User: The target is the flagellar secretion chaperone FliS from Panacagrimonas.
Target sequence: MGAMIRMQALRQYQHSSVDCVTASASPHQLIAMLLEGALDRIAQARGAARNGDRASRLKNVASSIAILEYLNLSLDRGAGGLSERLAALYDFCLRHLAQANAADDADMLDDVADVLRPIKQAWDEMPRGPGMR
Starting minibinder: EDEERAEADAREFLRKAHDLLSRAAEVLSRPPDDSSEAEIEALMSDLEKAYKEYRAAQAKRGGDGEADEAVERVYRQYRLLLEGALEEVRESQ

Predicted complex (target, then binder):
């Protein structure tokens, strides 16, 4: 799956001038931005669900699904156990997002965020992150 | 070359599928009326057509017609979202 699909997904989820920034971003920065975008969309869907805003809930759930699917596609499946564990976590999140939307269940959206947040945190803390020795 | 064509076919499906979901959200942004159910049903039919076109393009490469797992997952998930939207419109009538 090519960089074009990843860039298309990123444009969909950020909706603004982020395209200029992402064109210069490193692969690590792009993954960090996609994880943050998924969390943002899930938070917006949760708020929409609590407010009865069906259109915003649907739009944000759909966007978060597309972000997670591109993250899943970007995994190097032959690279080892970490990639396989991440794929399983992304698959869990994808299944729960569809269920949460069908049930109009804001708490299930929080469950997905609770899985993704540690992944983003670990990603940010990798050797190029702010965690200096 | 075959990898580039498969990727292009997947991109086309994903672009169409996302557009269909955006249009469904627009239907939900309005109070339901006599046309709302039919509009969602038409979007569901368009999603099926887009997926069939994708599958047909894959079949031309080897005759097996197997969908990429990622494309199949998006198709299934977006179909569930549209079915939910249809149910929401029906419950509002």
């Amino acid at each position: 799956m090519g960089a074009m699909i990843r860039m298309q997904a990123l444009r969909q989820y950020q909706h603004s001038s982020v395209d200029c920034v992402t064109a210069s971003a490193s692969p690590h920065q792009l993954i960090a931005m996609l994880l943050e975008g998924a969390l943002d969309r899930i938070a917006q869907a949760r708020g929409a669900a609590r407010n009865g805003d069906r259109a915003s809930r649907l739009k944000n759930v759909a966007s978060s699904i597309a972000i997670l699917e591109y993250l899943n596609l970007s995994l190097d499946r032959g690279a080892g156990g970490l990639s396989e564990r991440l794929a399983a976590l992304y698959d869990f999140c994808l299944r729960h997002l569809a269920q949460a939307n069908a049930a109009d269940d804001a708490d299930m959206l929080d469950d997905v965020a609770d899985v993704l947040r540690p992944i983003k945190q670990a990603w940010d803390e990798m050797p190029r992150g702010p965690g200096m020795r | 070359e075959d990898e580039e064509r498969a990727e292009a076919d997947a991109r086309e499906f994903l672009r169409k599928a996302h557009d269909l979901l955006s249009r469904a959200a627009e239907v939900l942004s309005r109070p339901p009326d006599d046309s709302s159910e039919a509009e969602i049903e038409a979007l569901m039919s368009d999603l099926e057509k887009a997926y069939k076109e994708y599958r047909a393009a894959q079949a031309k490469r080897g005759g097996d017609g197997e969908a990429d797992e990622a494309v199949e997952r998006v198709y299934r998930q977006y179909r569930l979202l549209l079915e939910g939207a249809l149910e929401e419109v029906r419950e509002s009538q």
Structures and binding outcomes alike are computed here; none has been measured. The first candidate carries E to L at position 7, Q to I at position 77 and L to F at position 80. How does it compare with the starting design?

Advisor: It is expected to be a weaker binder, so the starting design remains the parent. In the parent, binder E7 rests on target I5 and Q77 on target I65, while L80 has no steady partner. With all three mutations, the model no longer settles on a confident placement. The old contacts don't explain the loss, and nothing separates the three changes.

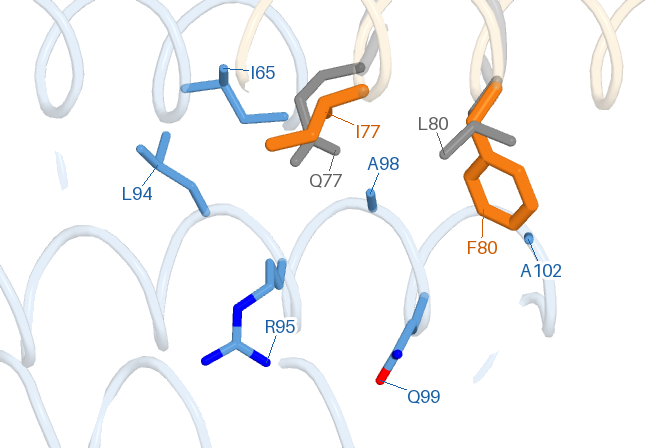
Close-up of Q to I at position 77 and L to F at position 80, with old side chains gray, new ones orange, and target residues I65, L94, R95, A98, Q99 and A102 blue. Only one of the repeated predictions is pictured each time, with dashes for its possible hydrogen bonds; the description keeps to bonds found in a majority of the models.

User: Next, from the same parent: L to F at position 28 with R to T at position 73.

Advisor: Predicted affinity falls a long way, and the parent stays. L28, on the binder's first helix, sits against target R54 and L58. R73, on the third helix, pairs its positive charge with target E69, although target R77, also positive, is close by. The variant has no confident pose to compare. Threonine has no charge to offer E69, and phenylalanine is bulkier than leucine; either could contribute.

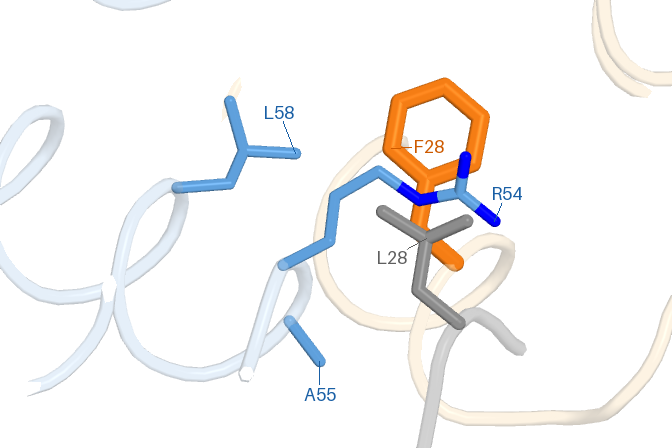
Close-up of L to F at position 28, with target residues R54, A55 and L58.

User: What does S to A at position 29 do on its own?

Advisor: It is predicted to improve binding, and it joins the parent. Position 29 is on the first helix, where both serine and alanine touch target A55 only lightly. Elsewhere, binder H18 now rests on target S63. A plausible reason is that a nonpolar methyl suits a spot beside an alanine better than a hydroxyl does, but the contact itself hardly changes.

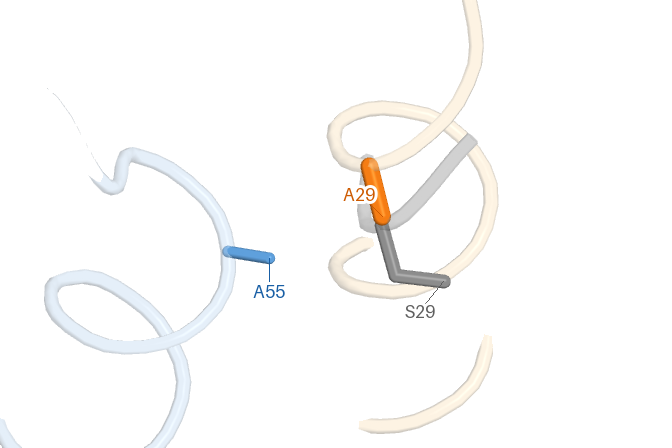
Close-up of S to A at position 29, beside target residue A55.

User: Now H to M at position 18 together with E to R at position 88.

Advisor: A large predicted loss; the parent is unchanged. H18 was lying against target Y13 and S63. E88, on the third helix, was forming salt bridges with target R54 and R57. No reliable pose emerges for the variant. Arginine at 88 would set positive charge against positive charge, which probably hurts, though the part played by methionine can't be isolated.

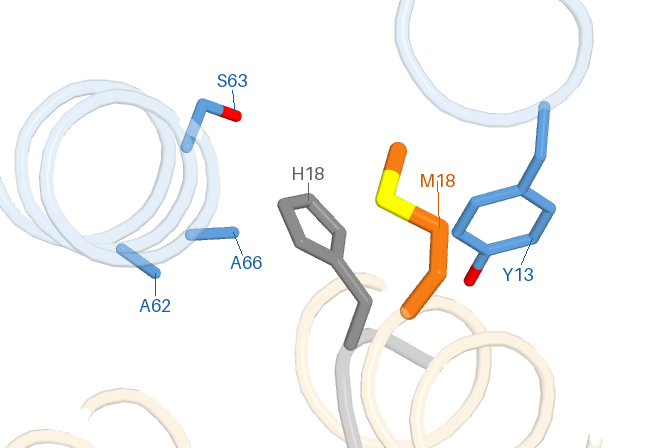
Close-up of H to M at position 18, laid onto the parent's pose, with target residues Y13, A62, S63 and A66.

User: And a candidate with E to R at position 7, L to I at position 28 and E to Q at position 66?

Advisor: This one is predicted to destabilize the complex severely, so the parent stands. E7 only grazes target G2, and E66 only grazes target L73 and R77, while L28 is well seated on R54 and L58. The model can't place the variant with confidence. L28 had the most to lose, but isoleucine is as greasy and as large as leucine, so the contacts leave the result largely unexplained.

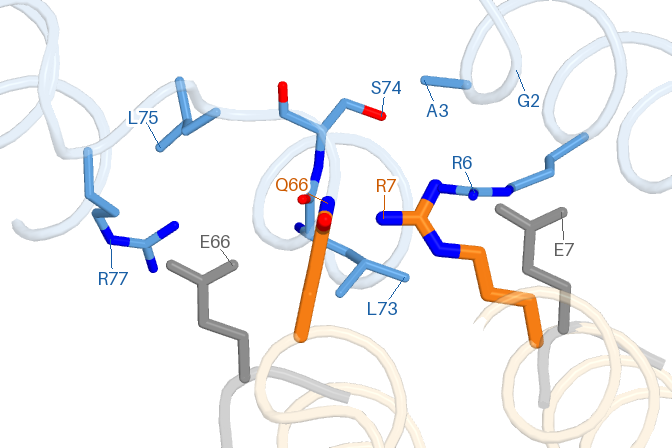
Close-up of E to R at position 7 and E to Q at position 66, laid onto the parent's pose, with target residues G2, A3, R6, L73, S74, L75 and R77.

User: Take A to S at position 25 alone.

Advisor: A predicted gain, and S25 is carried forward. The alanine sat against target A55; the serine makes lighter contact, spread over A55, L58 and K59. Those contacts don't account for the improvement. One possibility is that a small polar side chain is comfortable where the surface mixes greasy residues with a lysine.

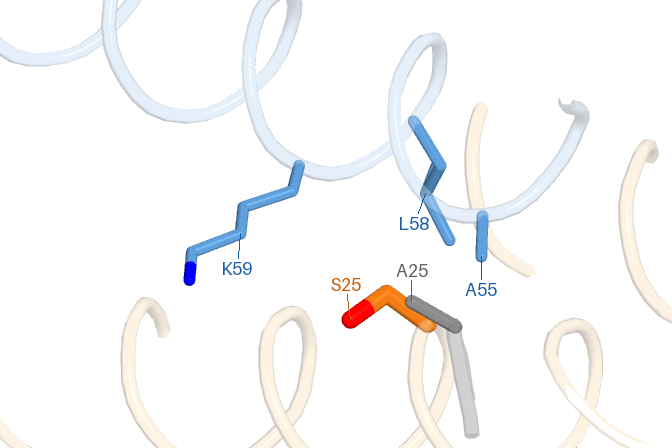
Close-up of A to S at position 25, with target residues A55, L58 and K59.

User: Then R to N at position 15, R to H at position 73 and L to I at position 81.

Advisor: Binding is predicted to be impaired badly, and the parent holds. R15 touches nothing steadily. R73 still has its salt bridge to target E69, and L81 is buried among target L58, V61, A62, A98 and N101. No trustworthy pose is left after the changes. Histidine is at best a weaker positive partner for E69, which may matter, but L81 is also disturbed and the effects can't be divided.

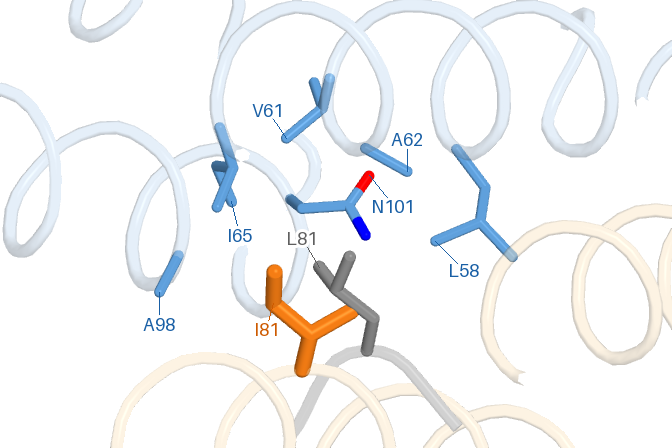
Close-up of L to I at position 81, with target residues L58, V61, A62, I65, A98 and N101.

User: How about L to Q at position 21, A back to S at position 29, and E to A at position 88?

Advisor: Much weaker binding is expected, so none of these is kept. L21 covers target L58 and A62, a greasy patch. E88 holds R54 and R57 through its charge, and its backbone also hydrogen-bonds to R54. The variant lacks a confident pose. Likely costs are a polar glutamine on the greasy patch and the missing negative charge at 88, in unknown proportion.

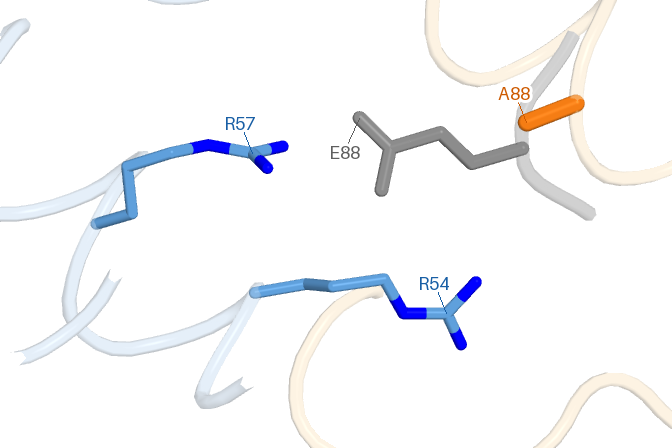
Close-up of E to A at position 88, laid onto the parent's pose, with target residues R54 and R57.

User: Next come L to F at position 14, E to L at position 37 and A to I at position 67.

Advisor: Together they are predicted to stabilize the complex, and all three enter the parent. F14 now lies against target Y13, where L14 had no steady contact. Position 37, on the second helix, touches nothing before or after. At 67, a light touch on target L73 becomes a light touch on target R6. Binder R11 also gains target Q12. Two aromatic rings meeting at 14 is the clearest new feature, but the gain belongs to the set.

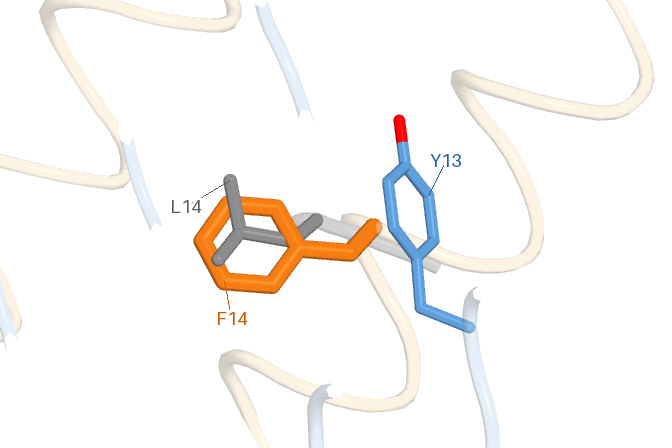
Close-up of L to F at position 14, with target residue Y13.

User: V to A at position 74, by itself?

Advisor: Predicted affinity drops sharply, and V74 stays in the parent. The valine rests on target E69; the smaller alanine only brushes it. The contacts from R11 to Q12 and from F14 to Y13 disappear as well. Lost bulk at 74 probably loosens the fit in this pose.

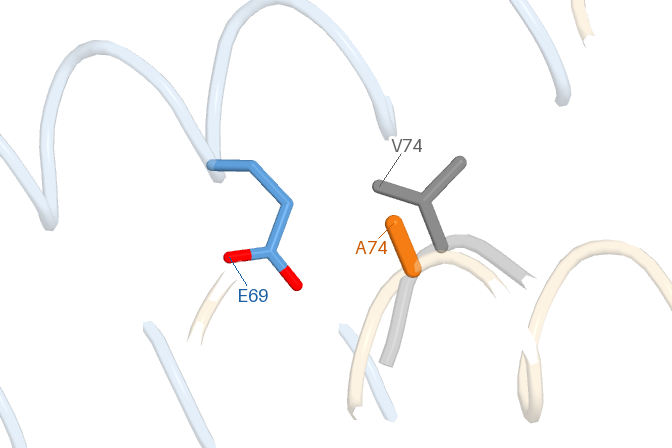
Close-up of V to A at position 74, with target residue E69.

User: Now E to W at position 66 with L to I at position 81.

Advisor: A large predicted loss, leaving the parent as it was. E66 has been forming a salt bridge with target R6, and L81 sits among L58, V61, A62 and N101. The model finds no dependable pose for the variant. Tryptophan can't replace the negative charge facing R6, a likely cost. Isoleucine at 81 is again part of a failing combination, but still untested alone.

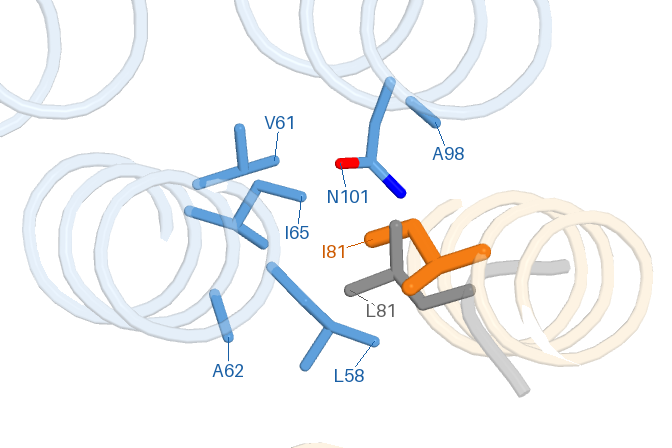
Close-up of L to I at position 81, with target residues L58, V61, A62, I65, A98 and N101.

User: S to V at position 25 is a single change. What happens?

Advisor: It is expected to be a far weaker binder, and S25 remains. In the current parent, the serine side chain hydrogen-bonds to the backbone of target A55. Valine can't make that bond and is bulkier, so either fault may be to blame. The variant's own pose is too uncertain to show which.

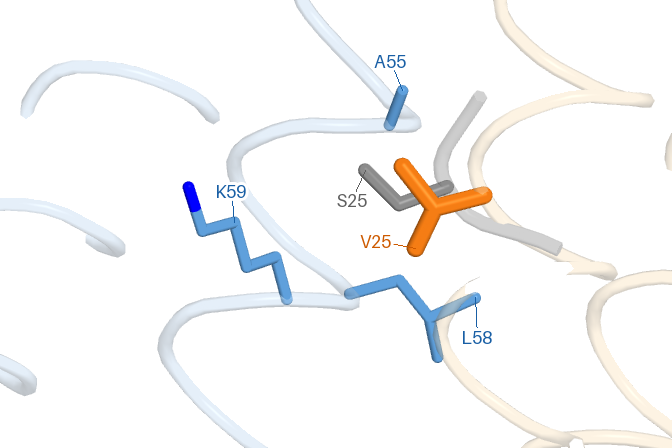
Close-up of S to V at position 25, with target residues A55, L58 and K59.

User: Then E to K at position 7 with R to N at position 73.

Advisor: Binding is predicted to improve, and both mutations are carried forward. The whole pose shifts. K7 rests on target L73 instead of I5, and N73 gives up the salt bridge with E69 for a hydrogen bond to target D91. F14 moves from Y13 to E69, and H18 reaches A62 and hydrogen-bonds to S63. The contact from R11 to Q12 and the bond from S25 to A55 are lost. The new arrangement seems to repay those losses, but the two mutations can't be credited separately.

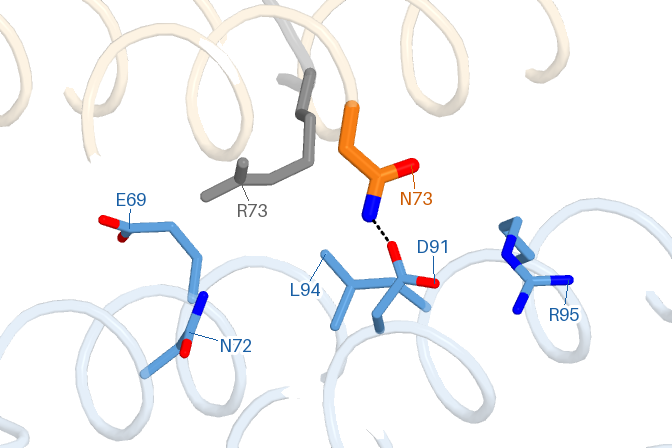
Close-up of R to N at position 73, with target residues E69, N72, D91, L94 and R95.

User: From that new parent, A to G at position 10 and L to A at position 28.

Advisor: The complex is predicted to be strongly destabilized; the parent is kept. A10 only skims target L73, whereas L28 fills a site made by R54, A55 and L58. No confident pose survives. Alanine is too small to cover what leucine covers, a probable cause, though glycine at 10 may add to it.

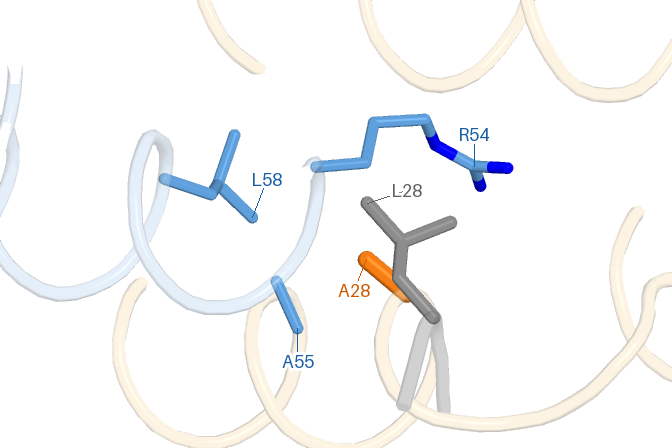
Close-up of L to A at position 28, with target residues R54, A55 and L58.

User: And R to E at position 11 with E to A at position 88?

Advisor: Another steep predicted loss, so the parent doesn't change. R11 now lies along target L73, and E88 keeps its salt bridges to R54 and R57. The variant can't be placed reliably. Removing the negative charge that faces two arginines is a likely cost; the share due to position 11 is unknown.

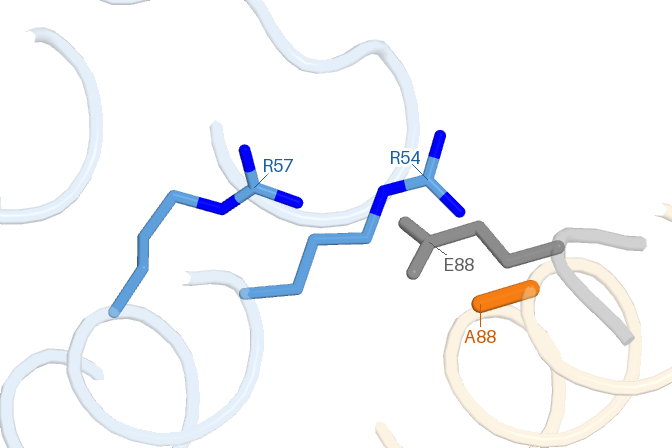
Close-up of E to A at position 88, with target residues R54 and R57.

User: V to A at position 74 returns, this time with G to T at position 84.

Advisor: The pair is a predicted gain, and both join the parent. A74 touches target E69 and L94 lightly, while T84 rests on target A102, which G84 didn't reach. K7 hydrogen-bonds to the backbone of L73, A10 settles on L73, and H18 reaches I65. H18 loses its bond to S63, and Y78 its contacts with A62. The same alanine did badly alone in the earlier pose. The shifted pose, the added threonine or both may explain the difference.

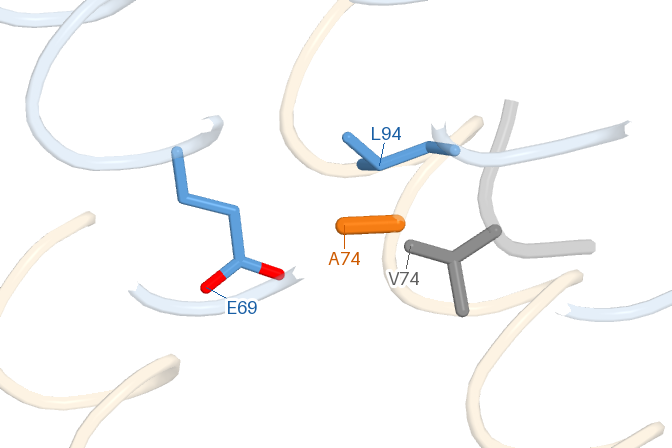
Close-up of V to A at position 74, with target residues E69 and L94.

User: Which design is best overall, and what does this target want from a binder?

Advisor: The last parent is the best, with a large predicted gain over the starting design. It carries K7, F14, S25, A29, L37, I67, N73, A74 and T84.
Final sequence: EDEERAKADAREFFRKAHDLLSRASEVLARPPDDSSLAEIEALMSDLEKAYKEYRAAQAKRGGDGEIDEAVENAYRQYRLLLETALEEVRESQ

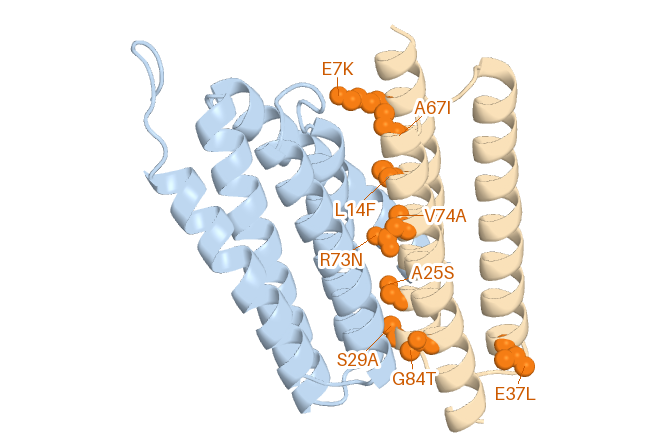
The whole final complex, with the target pale blue, the binder pale orange, and side chains that differ from the start shown as orange spheres.

The predictions favor two binder helices, the first and third, sharing the work. L21, L28 and L81 supply greasy bulk around target L58, A62 and A98. Keep leucine there: every replacement tried came out far worse, though always alongside other mutations. E88 should stay negative to face R54 and R57; alanine and arginine both appeared only in failing combinations.

Position 25 wants a small side chain, with serine favored over alanine and valine strongly disfavored, each tested singly. Alanine is favored over serine at 29. Near target L73 and D91, K7 and N73 work as a pair in the shifted pose, while other replacements at those positions came in losing sets. F14 and I67 are favored only as part of their group.

Avoid giving up the negative charge at 66, where both replacements sat in failing sets, and treat 74 as dependent on its surroundings: alanine is predicted to fail in one pose and to be tolerated in another, beside T84.